The target is an Nmd3 N-terminal domain-containing protein from Desulfurella.

Target sequence: MKTNLYAQRNERLYLKNKKYKEPTVCKICGLVFIDGIWKKTEKPKGEYFEDVCPACRRIKDNYYGGILNLKSDILKSKKDEIVNLMKNKEKESENINPLRRIGKIEVVNDSEMNVYTTFEHLAVAIGKAILRAFKGDLEIKYKEDDKVARVYWIK

Starting binder: GEADEEALIQRALARIVRQMNEGDGRSLVVVRVGSDAGDELEFEVPVPPREHPVSDAERAELYRRIRARYEEQKRARQ

Computed backbone of the complex, before any changes:
């Protein structure tokens, strides 16, 4: 089955290496595309283009590169601690690449939650950090035709 | 301890066997488990489509491979 042209164009908008005009400012988060990369810096003094960066585009469209599933009864008492750990890993990852963000946290029930990240790197980093802090088991699955890293932590 | 090491290996084995039996397409699976003592085991395996569940013989071979990888990783940390 052939996907429609609109769907193909939308997928190109999600690529982390998509070329933008320089300078471009993301009208949602304020990141600046300059020197071939997105930077967390002040808006250009002169004229600039406006667009939506790949991270904000992914969040808006629910087009996530990483999905982390957390399943454990410790979430009943440790949820805030785990969320803080996730936010700290996000800040560390943003120092490497400001496009790596948590886009959504979904509480399924008292013992299960899903975390959606713009790119796969952050989901993997969060899963590894939770494994180190709380133990349990971690599984990371990459399917051949799928651009999503699925990370499962259970304890 | 020795019991902790065996628990790590058995957990990794169980997850890999599950992924091989539940496969829904060609994939790469990375399993990472840790002990309270700070030991870690990481094992990567391609998971092609399968017609049959993992047999006892296949499970035993996987166990040996996982244990060998654990010993390799343990020596690399020393």

All structures and binding effects described here were computed, not measured, and the predictions could be mistaken.

## Design 1: G34P

The interface with the target after G34P was predicted to be less stable than that of the starting binder. G34, in the binder's first strand, had only grazed the target's loop residue G136, and with proline there the complex could not be modelled with confidence. Proline restricts the backbone and has no amide hydrogen to donate, so it may have fitted poorly in a strand that paired with the target.

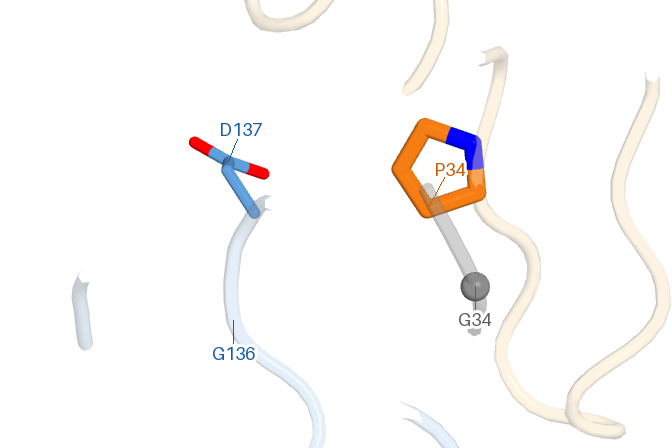
G34P laid onto the earlier design's pose near target G136 and D137, with the old side chain in gray, the new one in orange and target residues in blue. Throughout, dashed lines are the polar contacts of just the one model drawn; the text goes by what most predictions agree on, which may be fewer bonds.

## Design 2: R11H + R26Q

Here R11H + R26Q lowered predicted binding. R11, on the binder's first helix, had formed a salt bridge with target D137. R26, in the first strand, had held target E144 through a salt bridge, packing and a backbone hydrogen bond. The variant had no reliable pose, and the loss could not be assigned to either substitution.

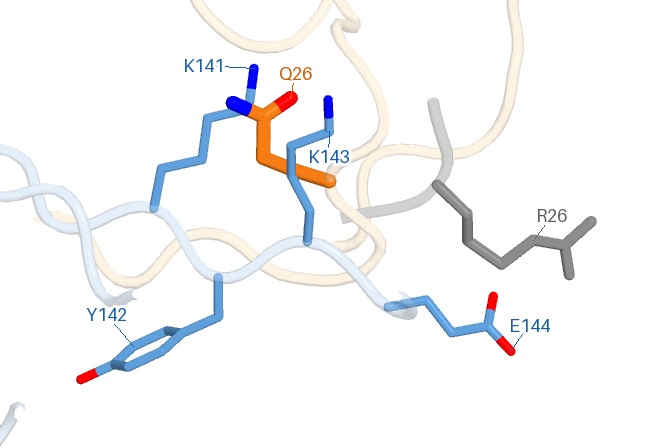
R26Q laid onto the earlier design's pose, with target K141, Y142, K143 and E144.

## Design 3: L28R

The L28R variant was expected to bind less tightly than the running best. L28 had hydrogen-bonded through its backbone to Y142 in the target's strand. Arginine could in principle make the same bond, yet no convincing complex emerged, so the old contact did not explain the result.

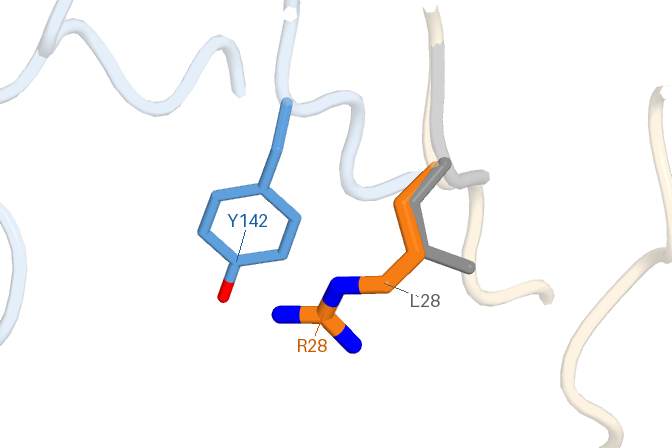
L28R beside target Y142.

## Design 4: R11H + R26K

Relative to the running best, R11H + R26K was predicted to bind worse, and its placement on the target was uncertain. Lysine kept a positive charge at the position facing target E144, but that did not rescue the pair. Suspicion fell on R11H, shared with design 2, since a short, mostly neutral histidine would poorly replace the salt bridge to D137. It was not tested alone, however.

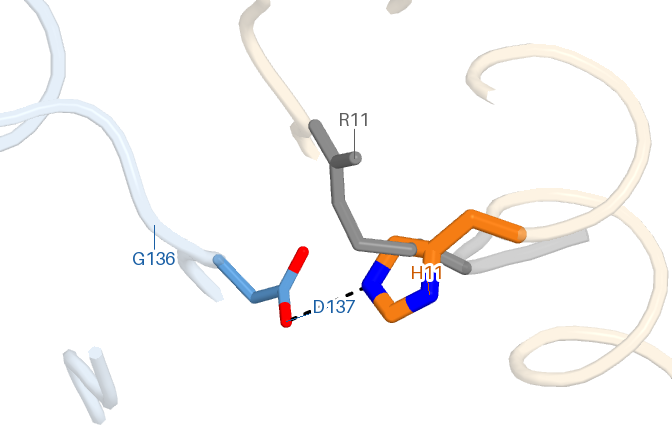
R11H near target G136 and D137.

## Design 5: V31R

With V31R, the modelled interface was less stable. V31, in the binder's first strand, had made only glancing contact with target L138, and the arginine variant did not dock reliably. So little contact offered no clear explanation, though exchanging a compact, strand-favoring residue for a long, charged one may have disturbed the strand.

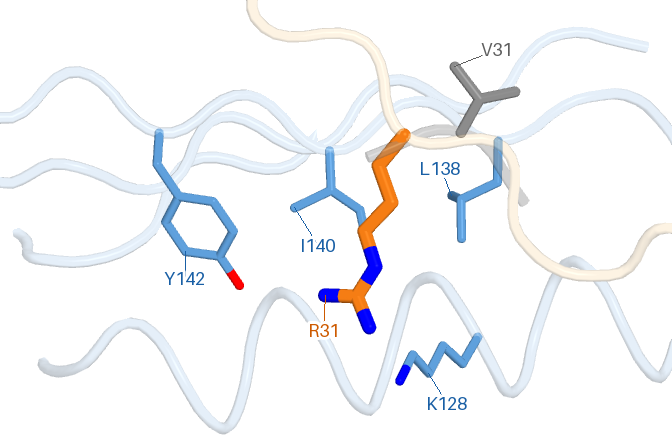
V31R with target K128, L138, I140 and Y142.

## Design 6: V29A

V29A lowered computed binding. The binder's V29 had rested against E139 and K141 on the target's strand, and with alanine there was no dependable pose. Even charged side chains have nonpolar stems to pack against, and alanine was probably too small to cover them. It also favors strands less than valine does.

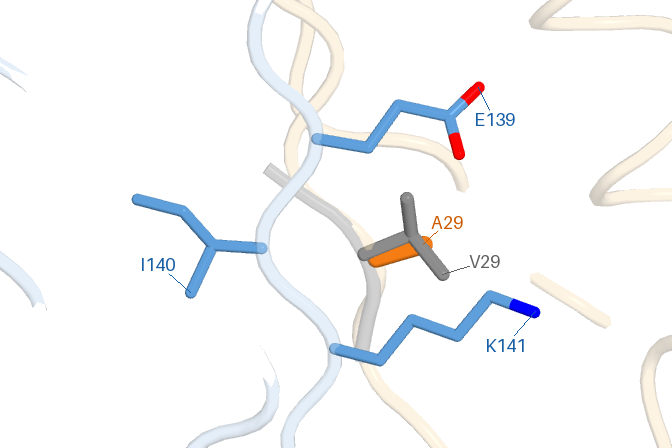
V29A opposite target E139, I140 and K141.

## Design 7: R26E

The R26E variant was predicted to bind about as tightly as the running best. Reversing the charge removed the salt bridge and packing with target E144, but the backbone hydrogen bond survived, and binder R11 gained a hydrogen bond to the backbone of target G136. The side chain at 26 therefore seemed dispensable, which strengthened the case against R11H in designs 2 and 4.

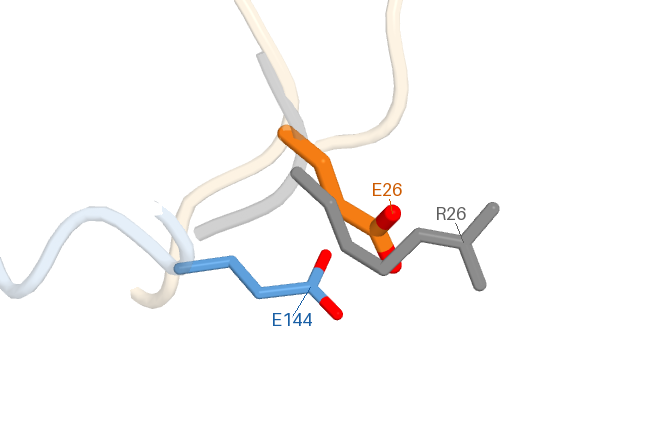
R26E beside target E144.

## Design 8: R32S

Compared with the running best, R32S was predicted to bind far better. R32, in the binder's first strand, had packed against target L131 and L138, but it also brought its positive charge close to K128 on the target's helix. Serine gave up the packing and kept the backbone hydrogen bond to L138. Relief from repulsion and bulk plausibly outweighed that loss. Elsewhere, binder Q19 gained packing against target K141, and binder D24 lost its salt bridge to K143. R32S was carried forward as the new running best.

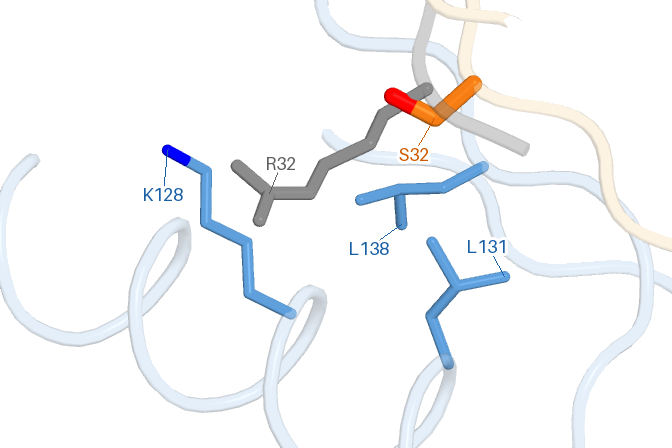
R32S with target K128, L131 and L138.

## Design 9: V30K

The predicted interface after V30K was far less stable. The binder's V30 had made a backbone hydrogen bond with target I140, in the middle of the paired strands, and the lysine variant could not be placed with confidence. In this background, losing a good strand former and adding charge near target K128 may have been too costly, though there was no trustworthy structure to confirm it.

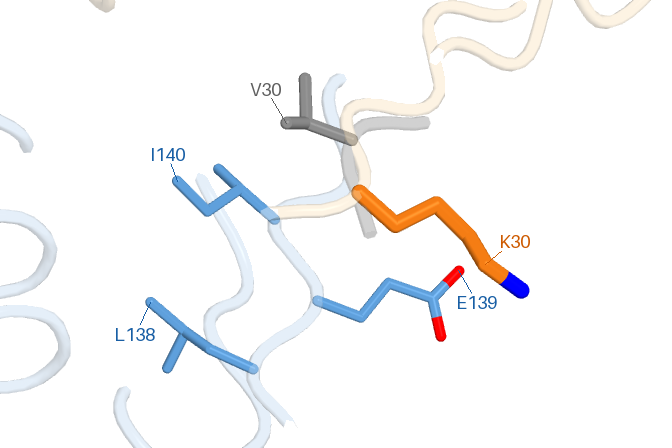
V30K opposite target L138, E139 and I140.

## Design 10: R11I

Here R11I sharply lowered predicted binding. Isoleucine could not replace the salt bridge from the binder's helix to target D137, and the model no longer settled on a credible complex. As a lone substitution, it gave more direct evidence than the histidine variants that arginine mattered at 11.

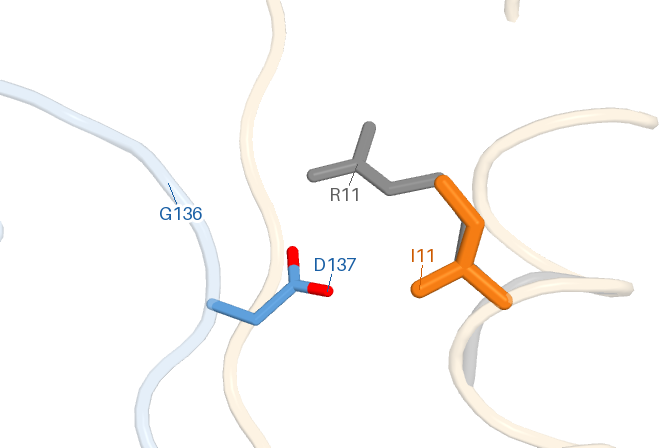
R11I laid onto the earlier design's pose near target G136 and D137.

## Design 11: R15Y + S32Y

The R15Y + S32Y variant was expected to bind far less tightly than the running best. R15, one helical turn from R11, had packed on target D137 and formed salt bridges with D137 and E139, while S32 had bonded to L138 through its backbone. The variant's pose was unreliable. Lost charge at 15 or crowding by a large ring at 32 could have contributed, but the two were not separable.

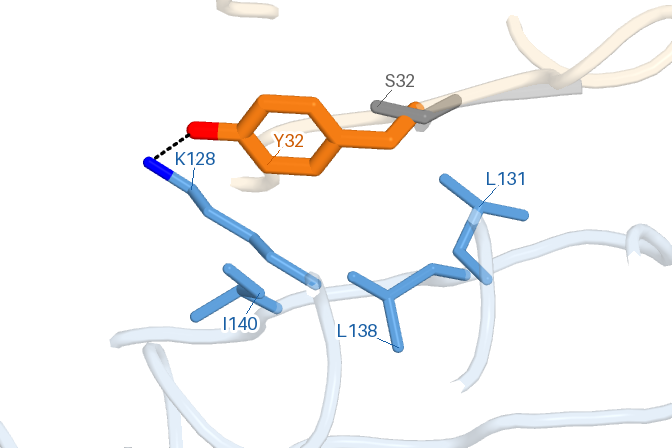
S32Y with target K128, L131, L138 and I140.

## Design 12: S35Q

Relative to the running best, S35Q was predicted to bind far worse. S35, at the end of the binder's first strand, had merely brushed target K135, yet glutamine left no well-defined complex. The contacts did not account for so large an effect.

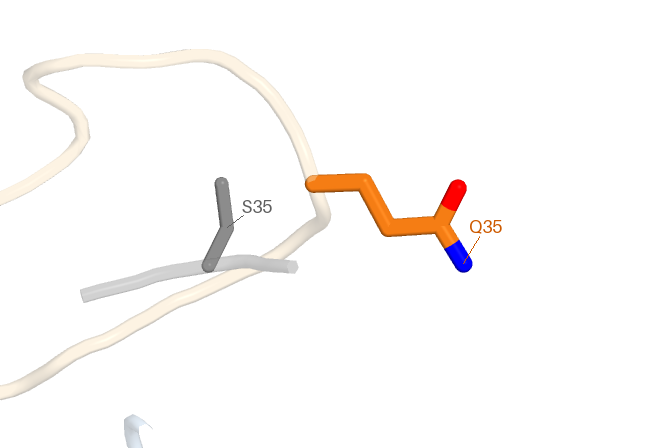
S35Q laid onto the earlier design's pose, with no target residue close enough to be drawn.

## Design 13: R15N

After R15N, the modelled interface was about as stable as before. Asparagine replaced the arginine's packing and its salt bridges to target D137 and E139 with a hydrogen bond to D137, and binder Q19 lost its packing on K141. A neutral polar contact apparently sufficed at 15 in this background. The running best kept its arginine.

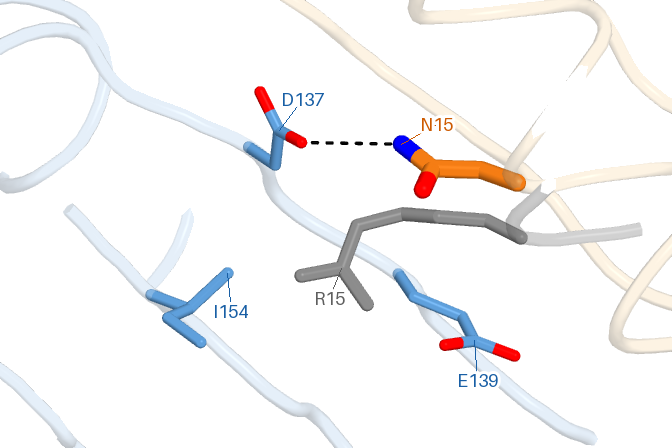
R15N with target D137, E139 and I154.

## Design 14: R15M + V30R

R15M + V30R greatly lowered computed binding. Methionine packed against target D137 and E139 but offered these carboxylates no polar partner. R30 kept the backbone bond to I140 and added packing on it, while placing a positive charge near target K128. Either the lost polar contact or the repulsion could have been responsible, and neither substitution was tried alone.

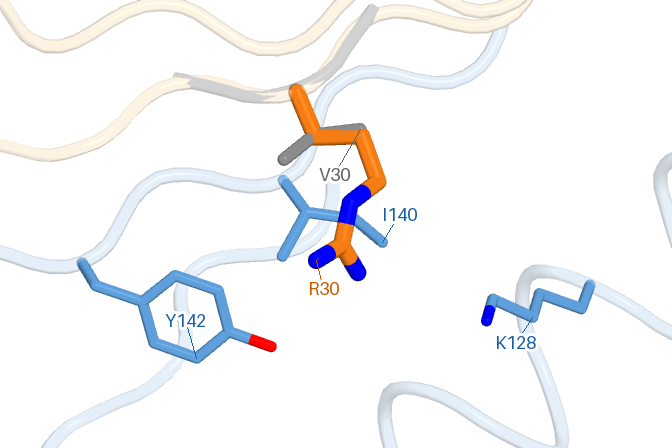
V30R with target K128, I140 and Y142.

## Design 15: V30K + G34M

The V30K + G34M variant was predicted to bind more tightly than the running best. M34 retained the backbone hydrogen bond that glycine had by then formed with target G136, and its side chain packed against L131 and K135. K30 kept the backbone bond to I140 but sat near the like charge of K128. Binder R15 also gained packing on target I154.

Since V30K alone had fared far worse in the same background, the added methionine evidently made the difference, perhaps by anchoring the end of the strand on a nonpolar patch. G34M was not tested alone, so whether lysine helped or was merely tolerated remained open. Both substitutions joined R32S in the running best.

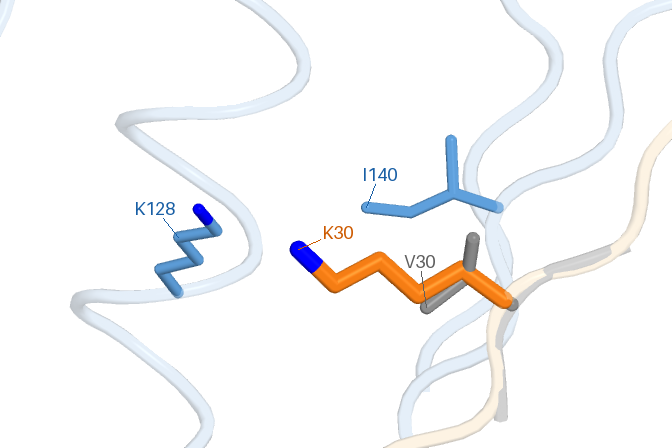
V30K with target K128 and I140.

## Design 16: R15K

Against the running best, R15K was expected to bind worse. Lysine preserved the packing and salt bridge with target D137 but lost the arginine's contact with I154. Charge alone was thus not enough. Asparagine had been tolerated before R15 picked up I154, so the arginine's reach may have become more valuable in the newer background.

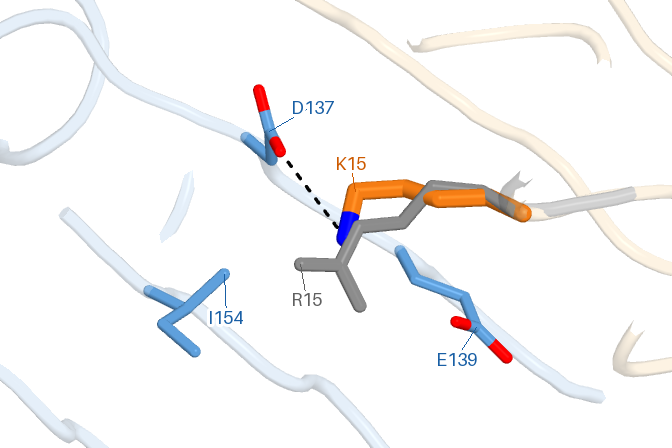
R15K with target D137, E139 and I154.

## Design 17: R11Y

The interface after R11Y was predicted to be far less stable. R11 had both formed a salt bridge with target D137 and hydrogen-bonded to the backbone of G136, and the tyrosine variant yielded no reliable pose. As with histidine and isoleucine, the likely problem was the loss of a long, positively charged hydrogen-bond donor.

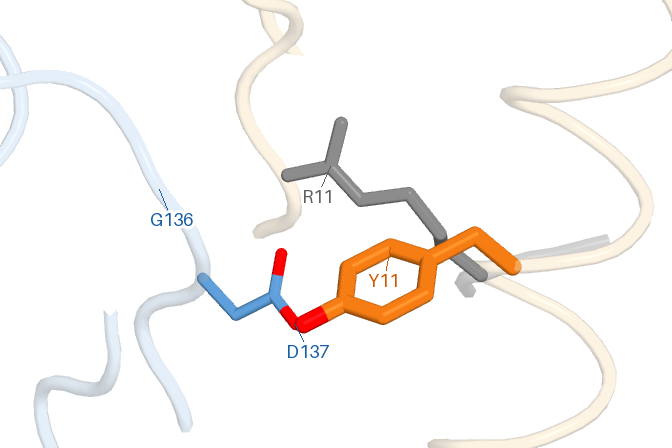
R11Y laid onto the earlier design's pose near target G136 and D137.

## Design 18: S32V

Here S32V raised predicted binding. Valine kept the serine's backbone hydrogen bond to target L138 and added packing against L131, while binder K30 gained packing on I140. A compact, strand-favoring side chain apparently recovered nonpolar contact that the original arginine had made, without its charge beside K128. S32V was carried forward alongside V30K and G34M.

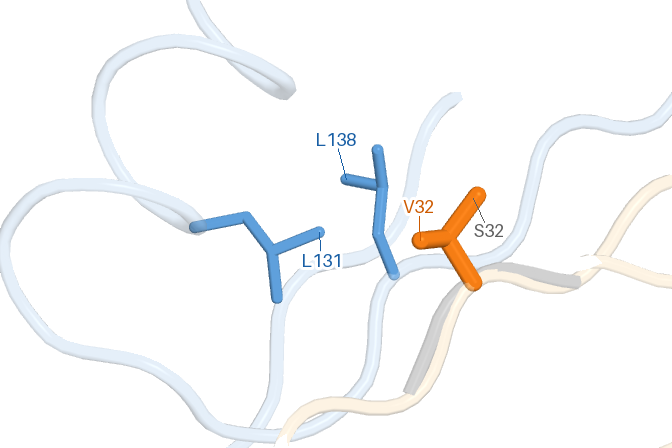
S32V with target L131 and L138.

## Design 19: E40P

The E40P variant was predicted to bind less tightly than the running best. E40, in the binder's second strand, had formed a salt bridge with R132 on the target's helix, whereas proline made no consistent target contact. The salt bridge between binder E22 and target K141 also disappeared. The lost charge pairs, distortion of the strand by proline, or both could explain the decline.

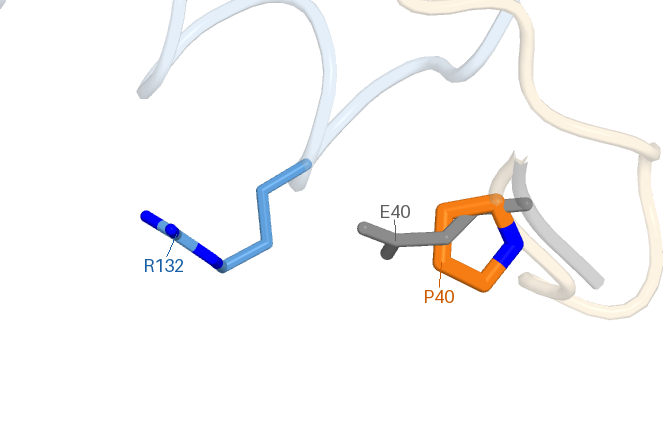
E40P near target R132.

## What the predictions favor

The best design overall was design 18, which differed from the start by V30K + R32V + G34M. It was predicted to bind far better than the starting binder, with a confidently modelled interface.

Final binder: GEADEEALIQRALARIVRQMNEGDGRSLVKVVVMSDAGDELEFEVPVPPREHPVSDAERAELYRRIRARYEEQKRARQ

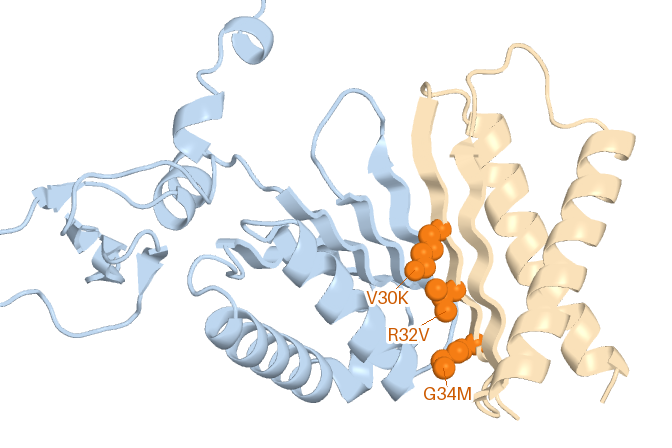
The whole final complex, with the target in pale blue, the binder in pale orange and side chains that differ from the start as orange spheres.

The predictions favor a binder strand that pairs with the target's exposed strand, with backbone hydrogen bonds from binder positions 26, 28, 30, 32 and 34 to target E144, Y142, I140, L138 and G136, respectively. Along it, they favor valine at 29 against E139 and K141, and nonpolar side chains near L131: a compact valine at 32 and, at least alongside K30, methionine at 34. The side chain at 26 seems to matter little.

From the binder's helix, they favor arginine at 11 for D137 and G136. Arginine is also preferred at 15, where it reaches D137, E139 and I154, although asparagine served in an earlier background. Q19 hydrogen-bonds to E139 and K141. Acidic residues around the edge meet the target's basic ones: E40 pairs with R132, while E22 and D24 with K141 and D36 with K155 appear in the model but were not tested by substitution.

The predictions argue against replacing R11, shrinking V29, or putting proline at 34 or 40. Arginine at 28 or 31 and glutamine at 35 also fared worse, for less clear reasons. Positive charge near target K128 calls for caution, since removing it at 32 brought a large predicted gain and lysine at 30 was accepted only together with M34.